The target was an FCP1 homology domain-containing protein from the bacterial family Paenibacillaceae.

Target sequence: MDTGFTVFLDFDGVLVTKYSTESLGNSEPRFDPECVENFKHIIERLKAKYGEITIIVASNWRFNLNEGTITELLLEQYELDNYLTAANITFLDRLHSKIEGIMSVINEKRLTPSQSVILDDEYLGEELAAYQIRTRSEDGIRDLESLELIILNR

Its binding site was built mostly from loops and helices, with aromatic patches set among polar and acidic side chains. The binder was a helical miniprotein of 84 residues.

Starting binder sequence: NELIEEELEFLMDMFSLVMRYADDDSRPYFFFANALFNFADNFRAYLRAYLSGRLSDEFEENLEFKQRNLRERFQRFERARAAR

Predicted structure:
Amino acid sequence: MDTGFTVFLDFDGVLVTKYSTESLGNSEPRFDPECVENFKHIIERLKAKYGEITIIVASNWRFNLNEGTITELLLEQYELDNYLTAANITFLDRLHSKIEGIMSVINEKRLTPSQSVILDDEYLGEELAAYQIRTRSEDGIRDLESLELIILNR
Amino acid sequence: NELIEEELEFLMDMFSLVMRYADDDSRPYFFFANALFNFADNFRAYLRAYLSGRLSDEFEENLEFKQRNLRERFQRFERARAAR
Repeated sequence: MDTGFTVFLDFDGVLVTKYSTESLGNSEPRFDPECVENFKHIIERLKAKYGEITIIVASNWRFNLNEGTITELLLEQYELDNYLTAANITFLDRLHSKIEGIMSVINEKRLTPSQSVILDDEYLGEELAAYQIRTRSEDGIRDLESLELIILNR
Repeated sequence: NELIEEELEFLMDMFSLVMRYADDDSRPYFFFANALFNFADNFRAYLRAYLSGRLSDEFEENLEFKQRNLRERFQRFERARAAR
């Protein structure tokens, strides 16, 4: 039970794409619905294999929005509450850059690439390469078959 | 490094603007502020790579991409705010 699977989750280029940023209206940020559905599928498969899933929000959105607001966005607006609760969601330290925060968590929890994944469209350096599945910024999470194979066979 | 000094000045200018309008709750402001934080994060990654002797074309490409995005989001924010 002290083993599960950890997802370091970025938003831009992963759940937010050019298709979702060009939508009408000025009132709310939006995730791309196709990327969200693919993410739900990934979470379902990870839960089936590893039982417990921890989502660590690595997005720089954490500097713009309160953690409670992001948690509500994920669970309620995008309906991840069929798969997760607030206890499954945590955030990188607000004093760390994304790379520093991810490395800090990996070191503290002694995570391996078989116990975790980084979903991010950016190059994060060679130290994190074994942990990362790099999305294309324009597409986000759209190549579900490749992602499932990589994540589940690590 | 002349590029580092130029990028730092740009970052400081953009940060000042984001903070000036911090009470704005509009979507254009959100994307402008988010673009700043993404640029700042990539600038830190660039500096770390530079100082450690591990700079690569990919770090530079990341920074250039985020700079262009930040400029675009700032322009969109300006237009949206002027229209109010």

Initially, the binder's helix 2 ran from the target's P29, past W61 and N60, to E100, while helix 3 lay against the target's E122 and Y123. Each design added mutations to the reference, meaning the best design so far. Every structure and binding outcome described here was computed, not measured.

## Design 1

A33I, D41G and A45V, all in helix 2, gave a large predicted loss, with no reliable binding pose. Binder D41 had rested on the target's N60 and hydrogen-bonded to the backbone of its K98. Glycine can make neither side-chain contact and tends to destabilize helices, although the two enlarged alanines may also have contributed.

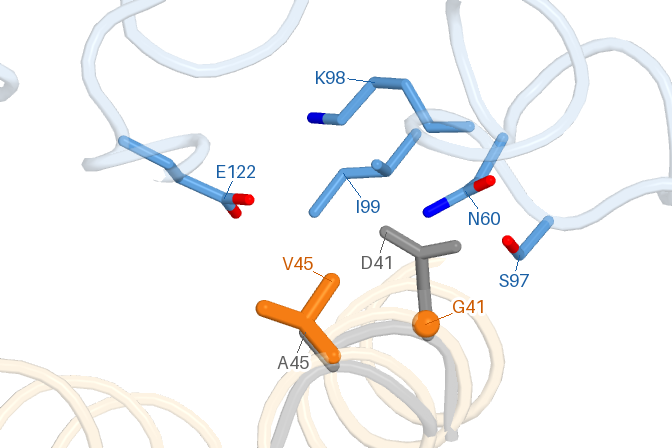
D41G and A45V laid onto the earlier pose near target N60, K98 and I99, with old side chains gray, new ones orange and target residues blue. Throughout, dashed lines are the polar contacts of just the one model drawn; the text counts only contacts that most of the models share.

## Design 2

With F31M, N34Y and R48K, predicted binding was much weaker, and the model could not place the binder with confidence. The original residues had, respectively, packed against target T21, hydrogen-bonded to target D12 and formed a salt bridge with target E100. Replacing a small amide with a bulky tyrosine was the most drastic change, but its effect was not isolated.

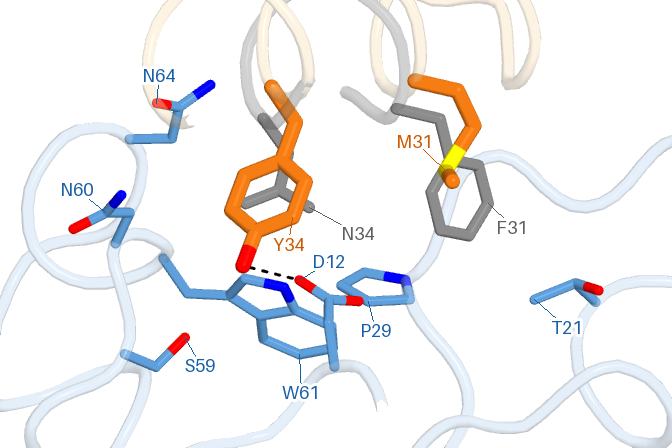
N34Y and F31M near target D12, T21 and W61.

## Design 3

The predicted effect of F59L and R73Q, both in helix 3, was negative. Leucine still packed against target Y123, while glutamine gave up arginine's marginal contact with target T21. Elsewhere, binder F30 lost a backbone hydrogen bond to target N64, and binder R54 its salt bridge with target E127. The smaller leucine may have supported the tyrosine less well than an aromatic ring.

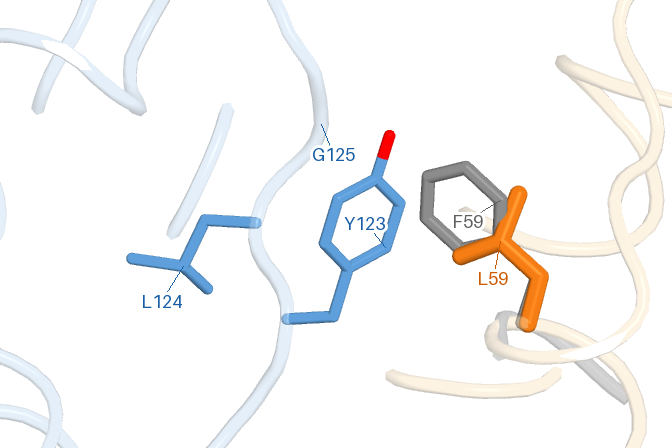
F59L beside target Y123, L124 and G125.

## Design 4

F31H in helix 2 and N62S in helix 3 produced a predicted gain. Histidine kept the packing against target T21 with a more polar ring, whereas serine lost asparagine's hydrogen bond to the target's Y123 backbone. The benefit may have been indirect: binder N34 now leaned on target W61, and binder R73 hydrogen-bonded to target T21. This design became the reference.

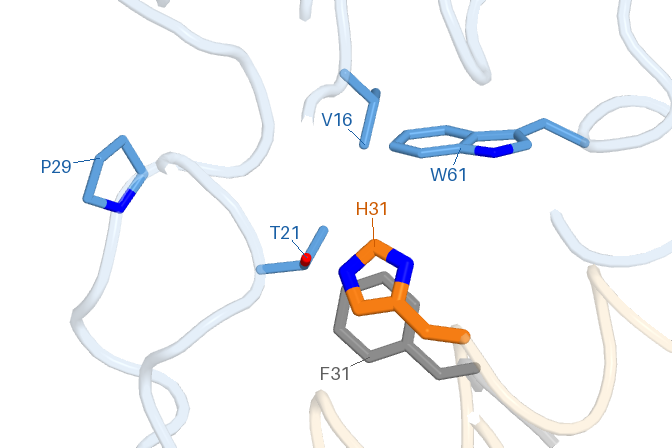
F31H among target V16, T21, P29 and W61.

## Design 5

Combining S26P, F30V and F37Y brought a large predicted loss and left the pose uncertain. Binder F30 had covered the target's W61, N64 and L65, and binder F37 its N60, F63 and N64. Valine probably fills too little of the first patch, while tyrosine adds a hydroxyl that needs room at the second. Proline also constrains the loop before helix 2.

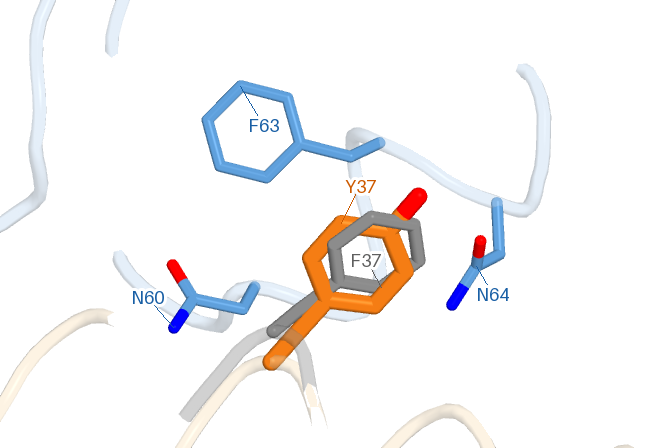
F37Y beside target N60, F63 and N64.

## Design 6

Predicted binding became far weaker with H31I, F37H and R44Y, and no dependable pose emerged. Histidine put a polar ring where binder F37 had met target F63. Tyrosine could not reproduce binder R44's salt bridge with target E100, and isoleucine replaced the ring against target T21. Any of these could have mattered.

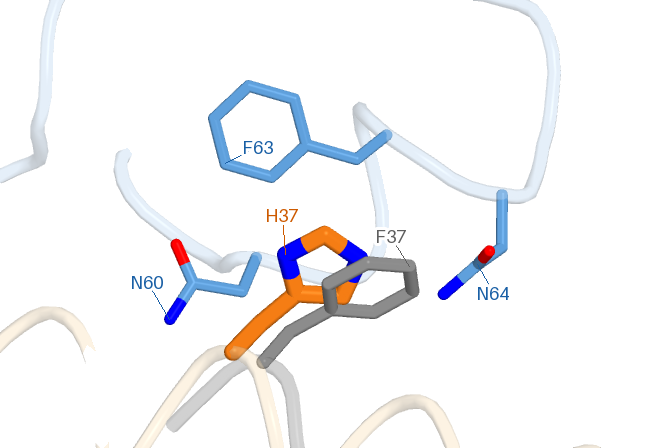
F37H near target N60, F63 and N64.

## Design 7

F30W, D41A and E58K had a strongly negative predicted effect, leaving the binder without a trustworthy placement. Tryptophan may be too large for the patch at target W61 and L65. Alanine also removed binder D41's hydrogen bond to the target's K98 backbone, and lysine reversed the charge of a helix 3 residue that had rested on target Y123.

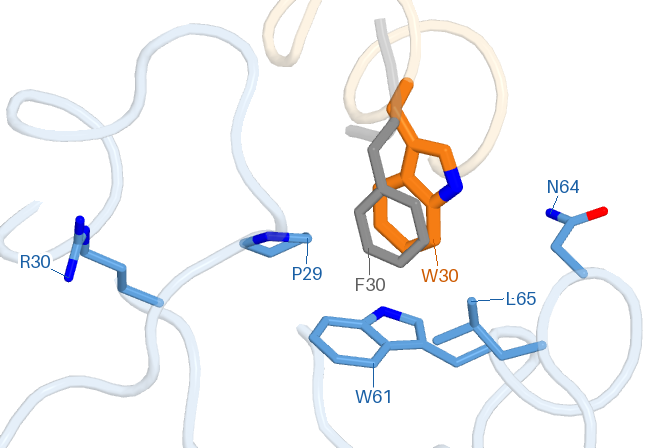
F30W near target P29, W61, N64 and L65.

## Design 8

R27A and F37L in helix 2, together with F65D in helix 3, made predicted binding stronger. Alanine gave up hydrogen bonds to the target's N26 and E28 backbone but removed a positive charge close to target R30. Leucine kept the packing against target N60 and F63, and its backbone hydrogen-bonded to N60. Aspartate turned packing against target S137 into a hydrogen bond, despite the target's acidic D121 and E138 nearby.

Binder F30, H31 and N34 also gained contacts at target P29 and W61, suggesting that helix 2 sat more snugly. No single mutation could be credited, and all three entered the reference.

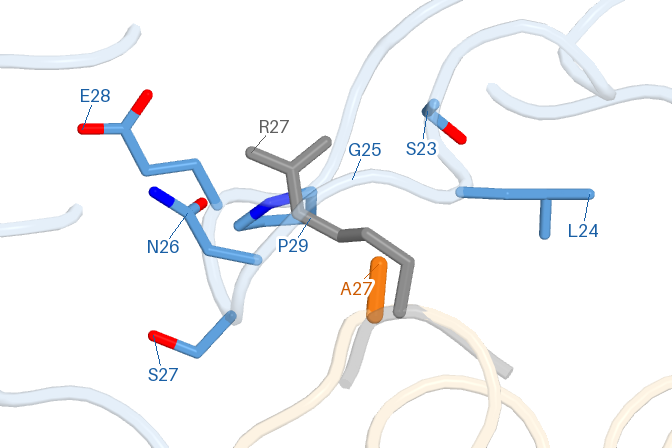
R27A beside the target loop containing N26, S27 and E28.

## Design 9

A large predicted loss followed P28S, F30D and D65S. The aspartate at binder position 30 formed a salt bridge with target R30, but phenylalanine's packing against target P29, W61, N64 and L65 was gone. A charge pair was apparently a poor substitute for that broad contact. Serine 65 lost the hydrogen bond to target S137, and serine 28 only grazed the target.

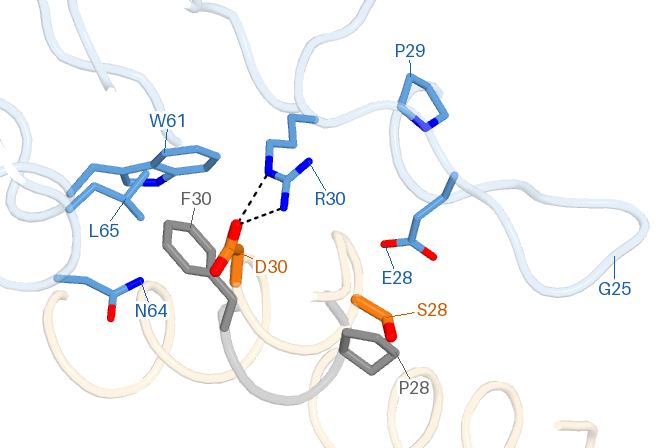
F30D and P28S near target E28, P29, R30 and W61.

## Design 10

D41Q, R48Y and E58Q left predicted binding essentially unchanged, so the reference stayed. Glutamine 41 kept the hydrogen bond to target N60 and reached target K98, while glutamine 58 still packed against target Y123. Tyrosine dropped binder R48's salt bridge with target E100. Either those three charges were dispensable, or new contacts compensated, such as binder E61's salt bridge with target R134.

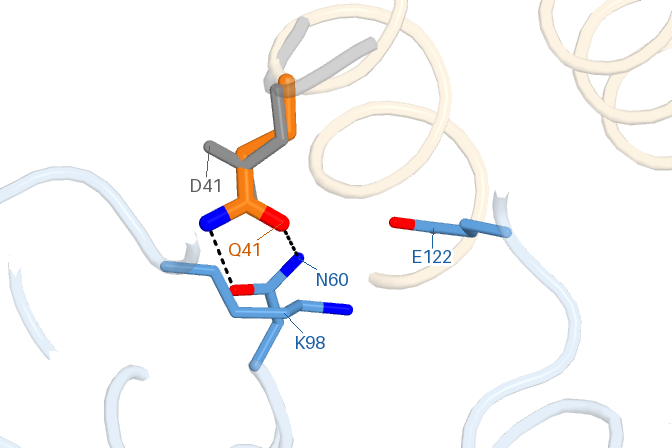
D41Q near target N60, K98 and E122.

## Design 11

For L37K, D41Y and A45S, the predicted effect was strongly negative. Lysine hydrogen-bonded to target N64 but abandoned leucine's packing against target N60 and F63. Tyrosine covered those residues instead, at the expense of aspartate's hydrogen bond to N60, and serine remained peripheral. Binder F30, N34 and R44 also lost contacts, suggesting a disturbance along helix 2.

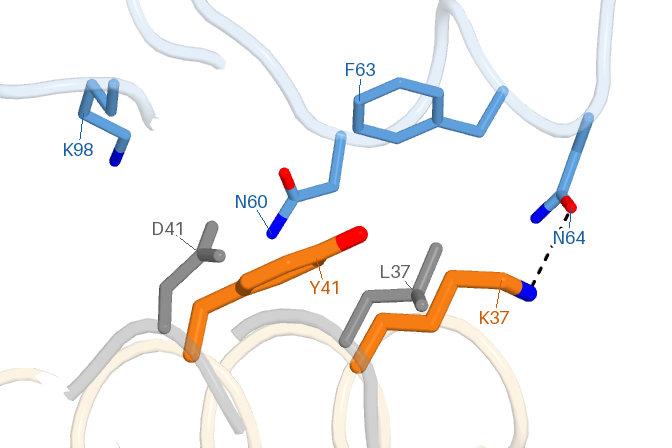
L37K and D41Y near target N60, F63, N64 and K98.

## Design 12

F30R, R44F and K66P made predicted binding much weaker, with no convincing pose. Arginine placed a charge on the largely nonpolar patch that binder F30 had covered, and phenylalanine replaced a flexible side chain against target S97. Proline removed binder K66's salt bridge with target D121 and probably distorted helix 3.

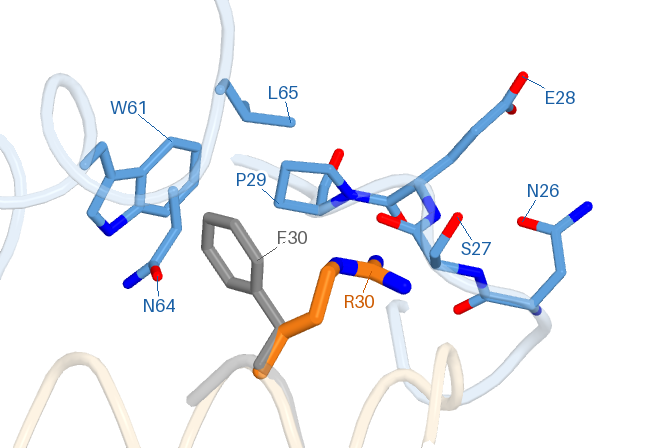
F30R laid onto the earlier pose near target P29, W61, N64 and L65.

## Design 13

The helix 2 mutations A33G, N38H and D41N led to a large predicted loss and an unresolved pose. Binder N38 had hydrogen-bonded to both target D12 and N60, an arrangement that a histidine ring may not reproduce. Asparagine 41 could in principle have kept aspartate's bond to N60, while glycine 33 may have loosened the helix.

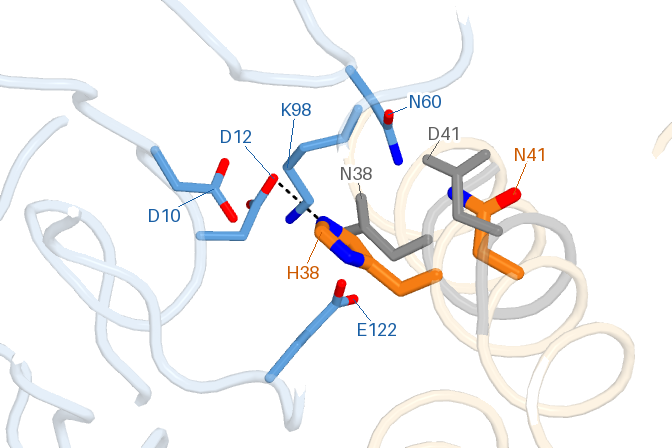
N38H and D41N near target D12, N60 and K98.

## Design 14

Predicted binding was weaker with N34Q and S56D. Glutamine preserved asparagine's contacts with target W61 but lost its hydrogen bond to target N64. Aspartate, in the loop before helix 3, gained packing and a hydrogen bond with target Y123. Binder F30, H31 and D41 each lost a contact while others formed, so the contacts gave no clear single explanation.

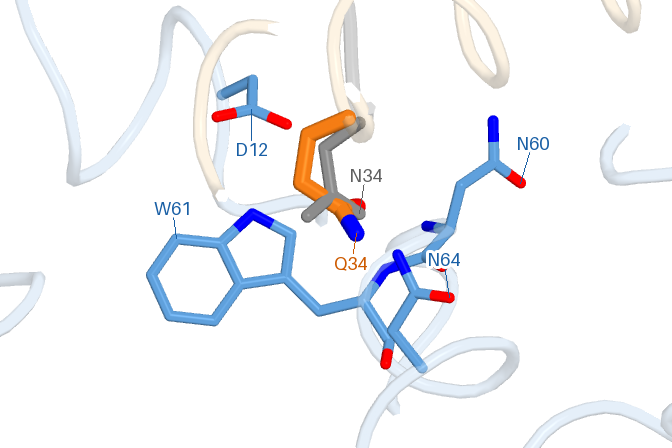
N34Q among target D12, N60, W61 and N64.

## Design 15

P28N, F30D and A33E resulted in a large predicted loss. Neither asparagine 28 nor aspartate 30 held a steady contact with the target. Glutamate 33 packed against and hydrogen-bonded to target N64, but binder L37 no longer packed against target N60 and F63. As in design 9, giving up F30's broad contact was a likely contributor.

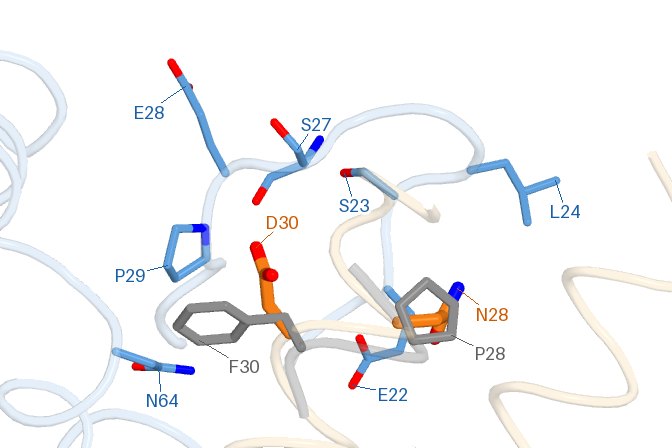
F30D and P28N near target E28, P29 and N64.

## Design 16

The predicted effect of D41E, N42A and R54K was positive. Glutamate exchanged aspartate's hydrogen bond with target N60 for one with the target's K98 backbone, and also packed against K98. Its extra methylene plausibly suited that reach, even with the like charge of target E122 nearby. Alanine gave up asparagine's hydrogen bond to E122, and loop position 54 remained only loosely in touch with target E127. The three were carried forward together as the new reference.

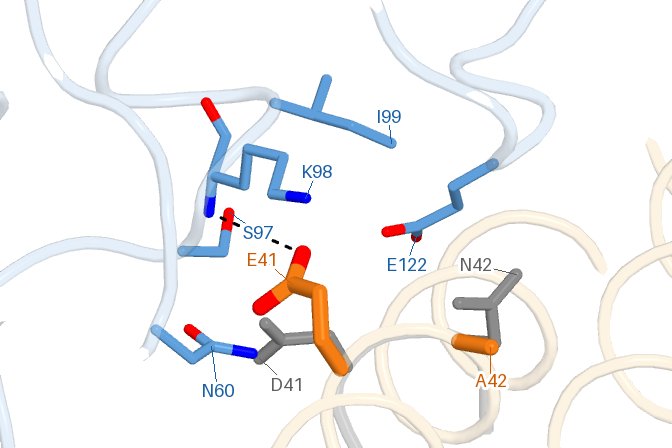
D41E and N42A near target N60, K98 and E122.

## Design 17

N34T, R48D and K54R produced no appreciable predicted gain or loss and were not kept. Threonine retained the packing against target W61 and the hydrogen bond to target N64, and also met target N60. Aspartate 48 sat near the like-charged target E100, but binder R44 formed a salt bridge with that glutamate, perhaps offsetting the repulsion. Position 54 stayed peripheral.

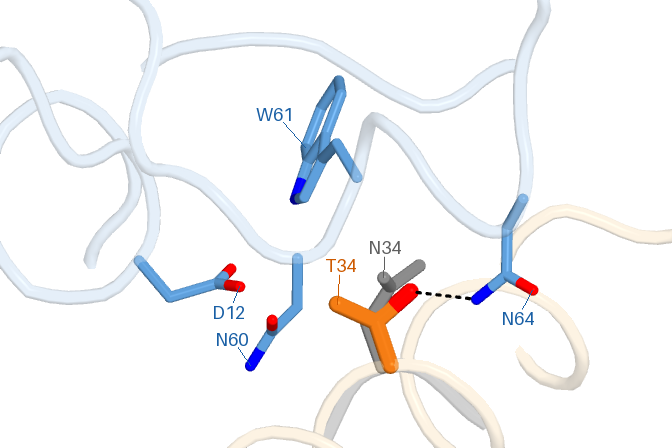
N34T beside target N60, W61 and N64.

## Design 18

With N34Q, R48D and S56D, the predicted effect was neutral, and the reference stood. Glutamine traded the hydrogen bond to target N64 for one to the target's W61 backbone. Aspartate 56 engaged target Y123, and binder R44 again paired with target E100 beside aspartate 48. N34Q and S56D had given a predicted loss in design 14, so their cost seemed to depend on the surrounding sequence.

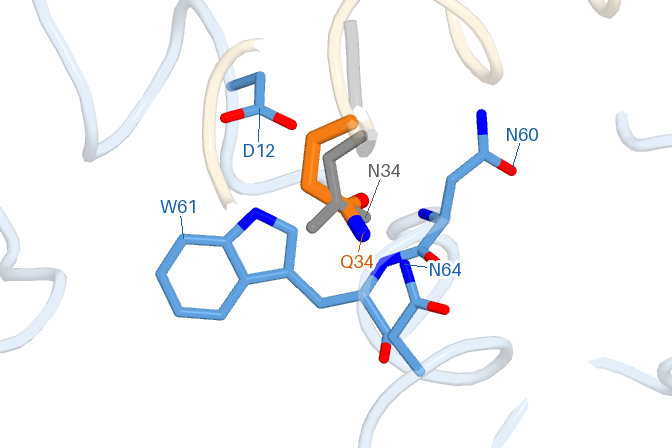
N34Q near target D12, N60, W61 and N64.

## Design 19

D25E, N34S and N38L caused a large predicted loss, and the pose became unreliable. Leucine cannot make binder N38's hydrogen bonds to target D12 and N60, and could leave those polar groups covered without a partner. Serine offered less surface than asparagine against target W61, while loop position 25 had only brushed target S27.

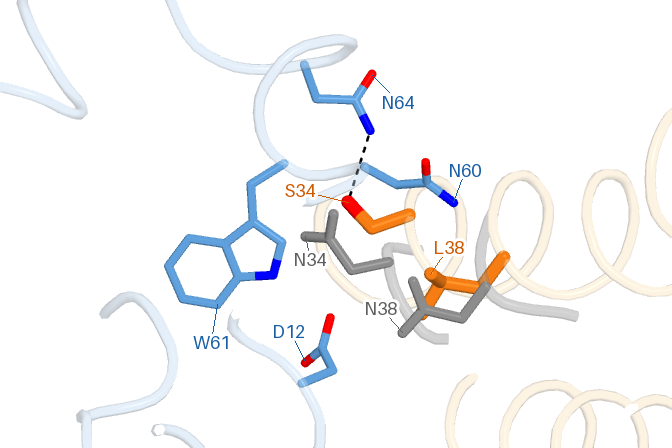
N34S and N38L near target D12, N60, W61 and N64.

## What this target wants

Design 16 was the best overall, with a confidently modelled interface and much stronger predicted binding than the start. It carried R27A, F31H, F37L, D41E, N42A, R54K, N62S and F65D.

Final binder sequence: NELIEEELEFLMDMFSLVMRYADDDSAPYFHFANALLNFAEAFRAYLRAYLSGKLSDEFEESLEDKQRNLRERFQRFERARAAR

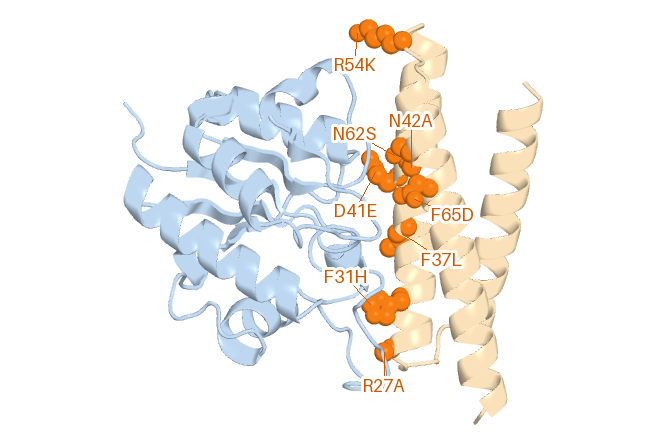
The final complex, with the target pale blue, the binder pale orange and side chains that differ from the start as orange spheres.

Because mutations always came in groups, the preferences of individual positions remain inferences. The predictions favored an interface centered on the binder's helix 2, with phenylalanine at 30 against target P29, W61, N64 and L65, and asparagine at 38 bonding to target D12 and N60. Every design that replaced either showed a large predicted loss. Binder position 37 suited a hydrophobic residue against target F63, leucine or phenylalanine, rather than tyrosine, histidine or lysine.

At binder position 34, the predictions favored a compact polar residue, asparagine or threonine, that could touch target W61 and bond to target N64. At 41, they favored glutamate reaching target K98, with glutamine also tolerated. Alanine at 33 and arginine at 44 were best left in place, whereas 48 and 54 accepted substitutions.

On helix 3, the favored binder set E58, F59 and S62 against target Y123, paired K66 and R73 with target D121 and E22, and bonded D65 to target S137. The predictions argued against glycine or proline within the contacting helices, and against trading the nonpolar packing at binder positions 30 and 37 for a new salt bridge or hydrogen bond.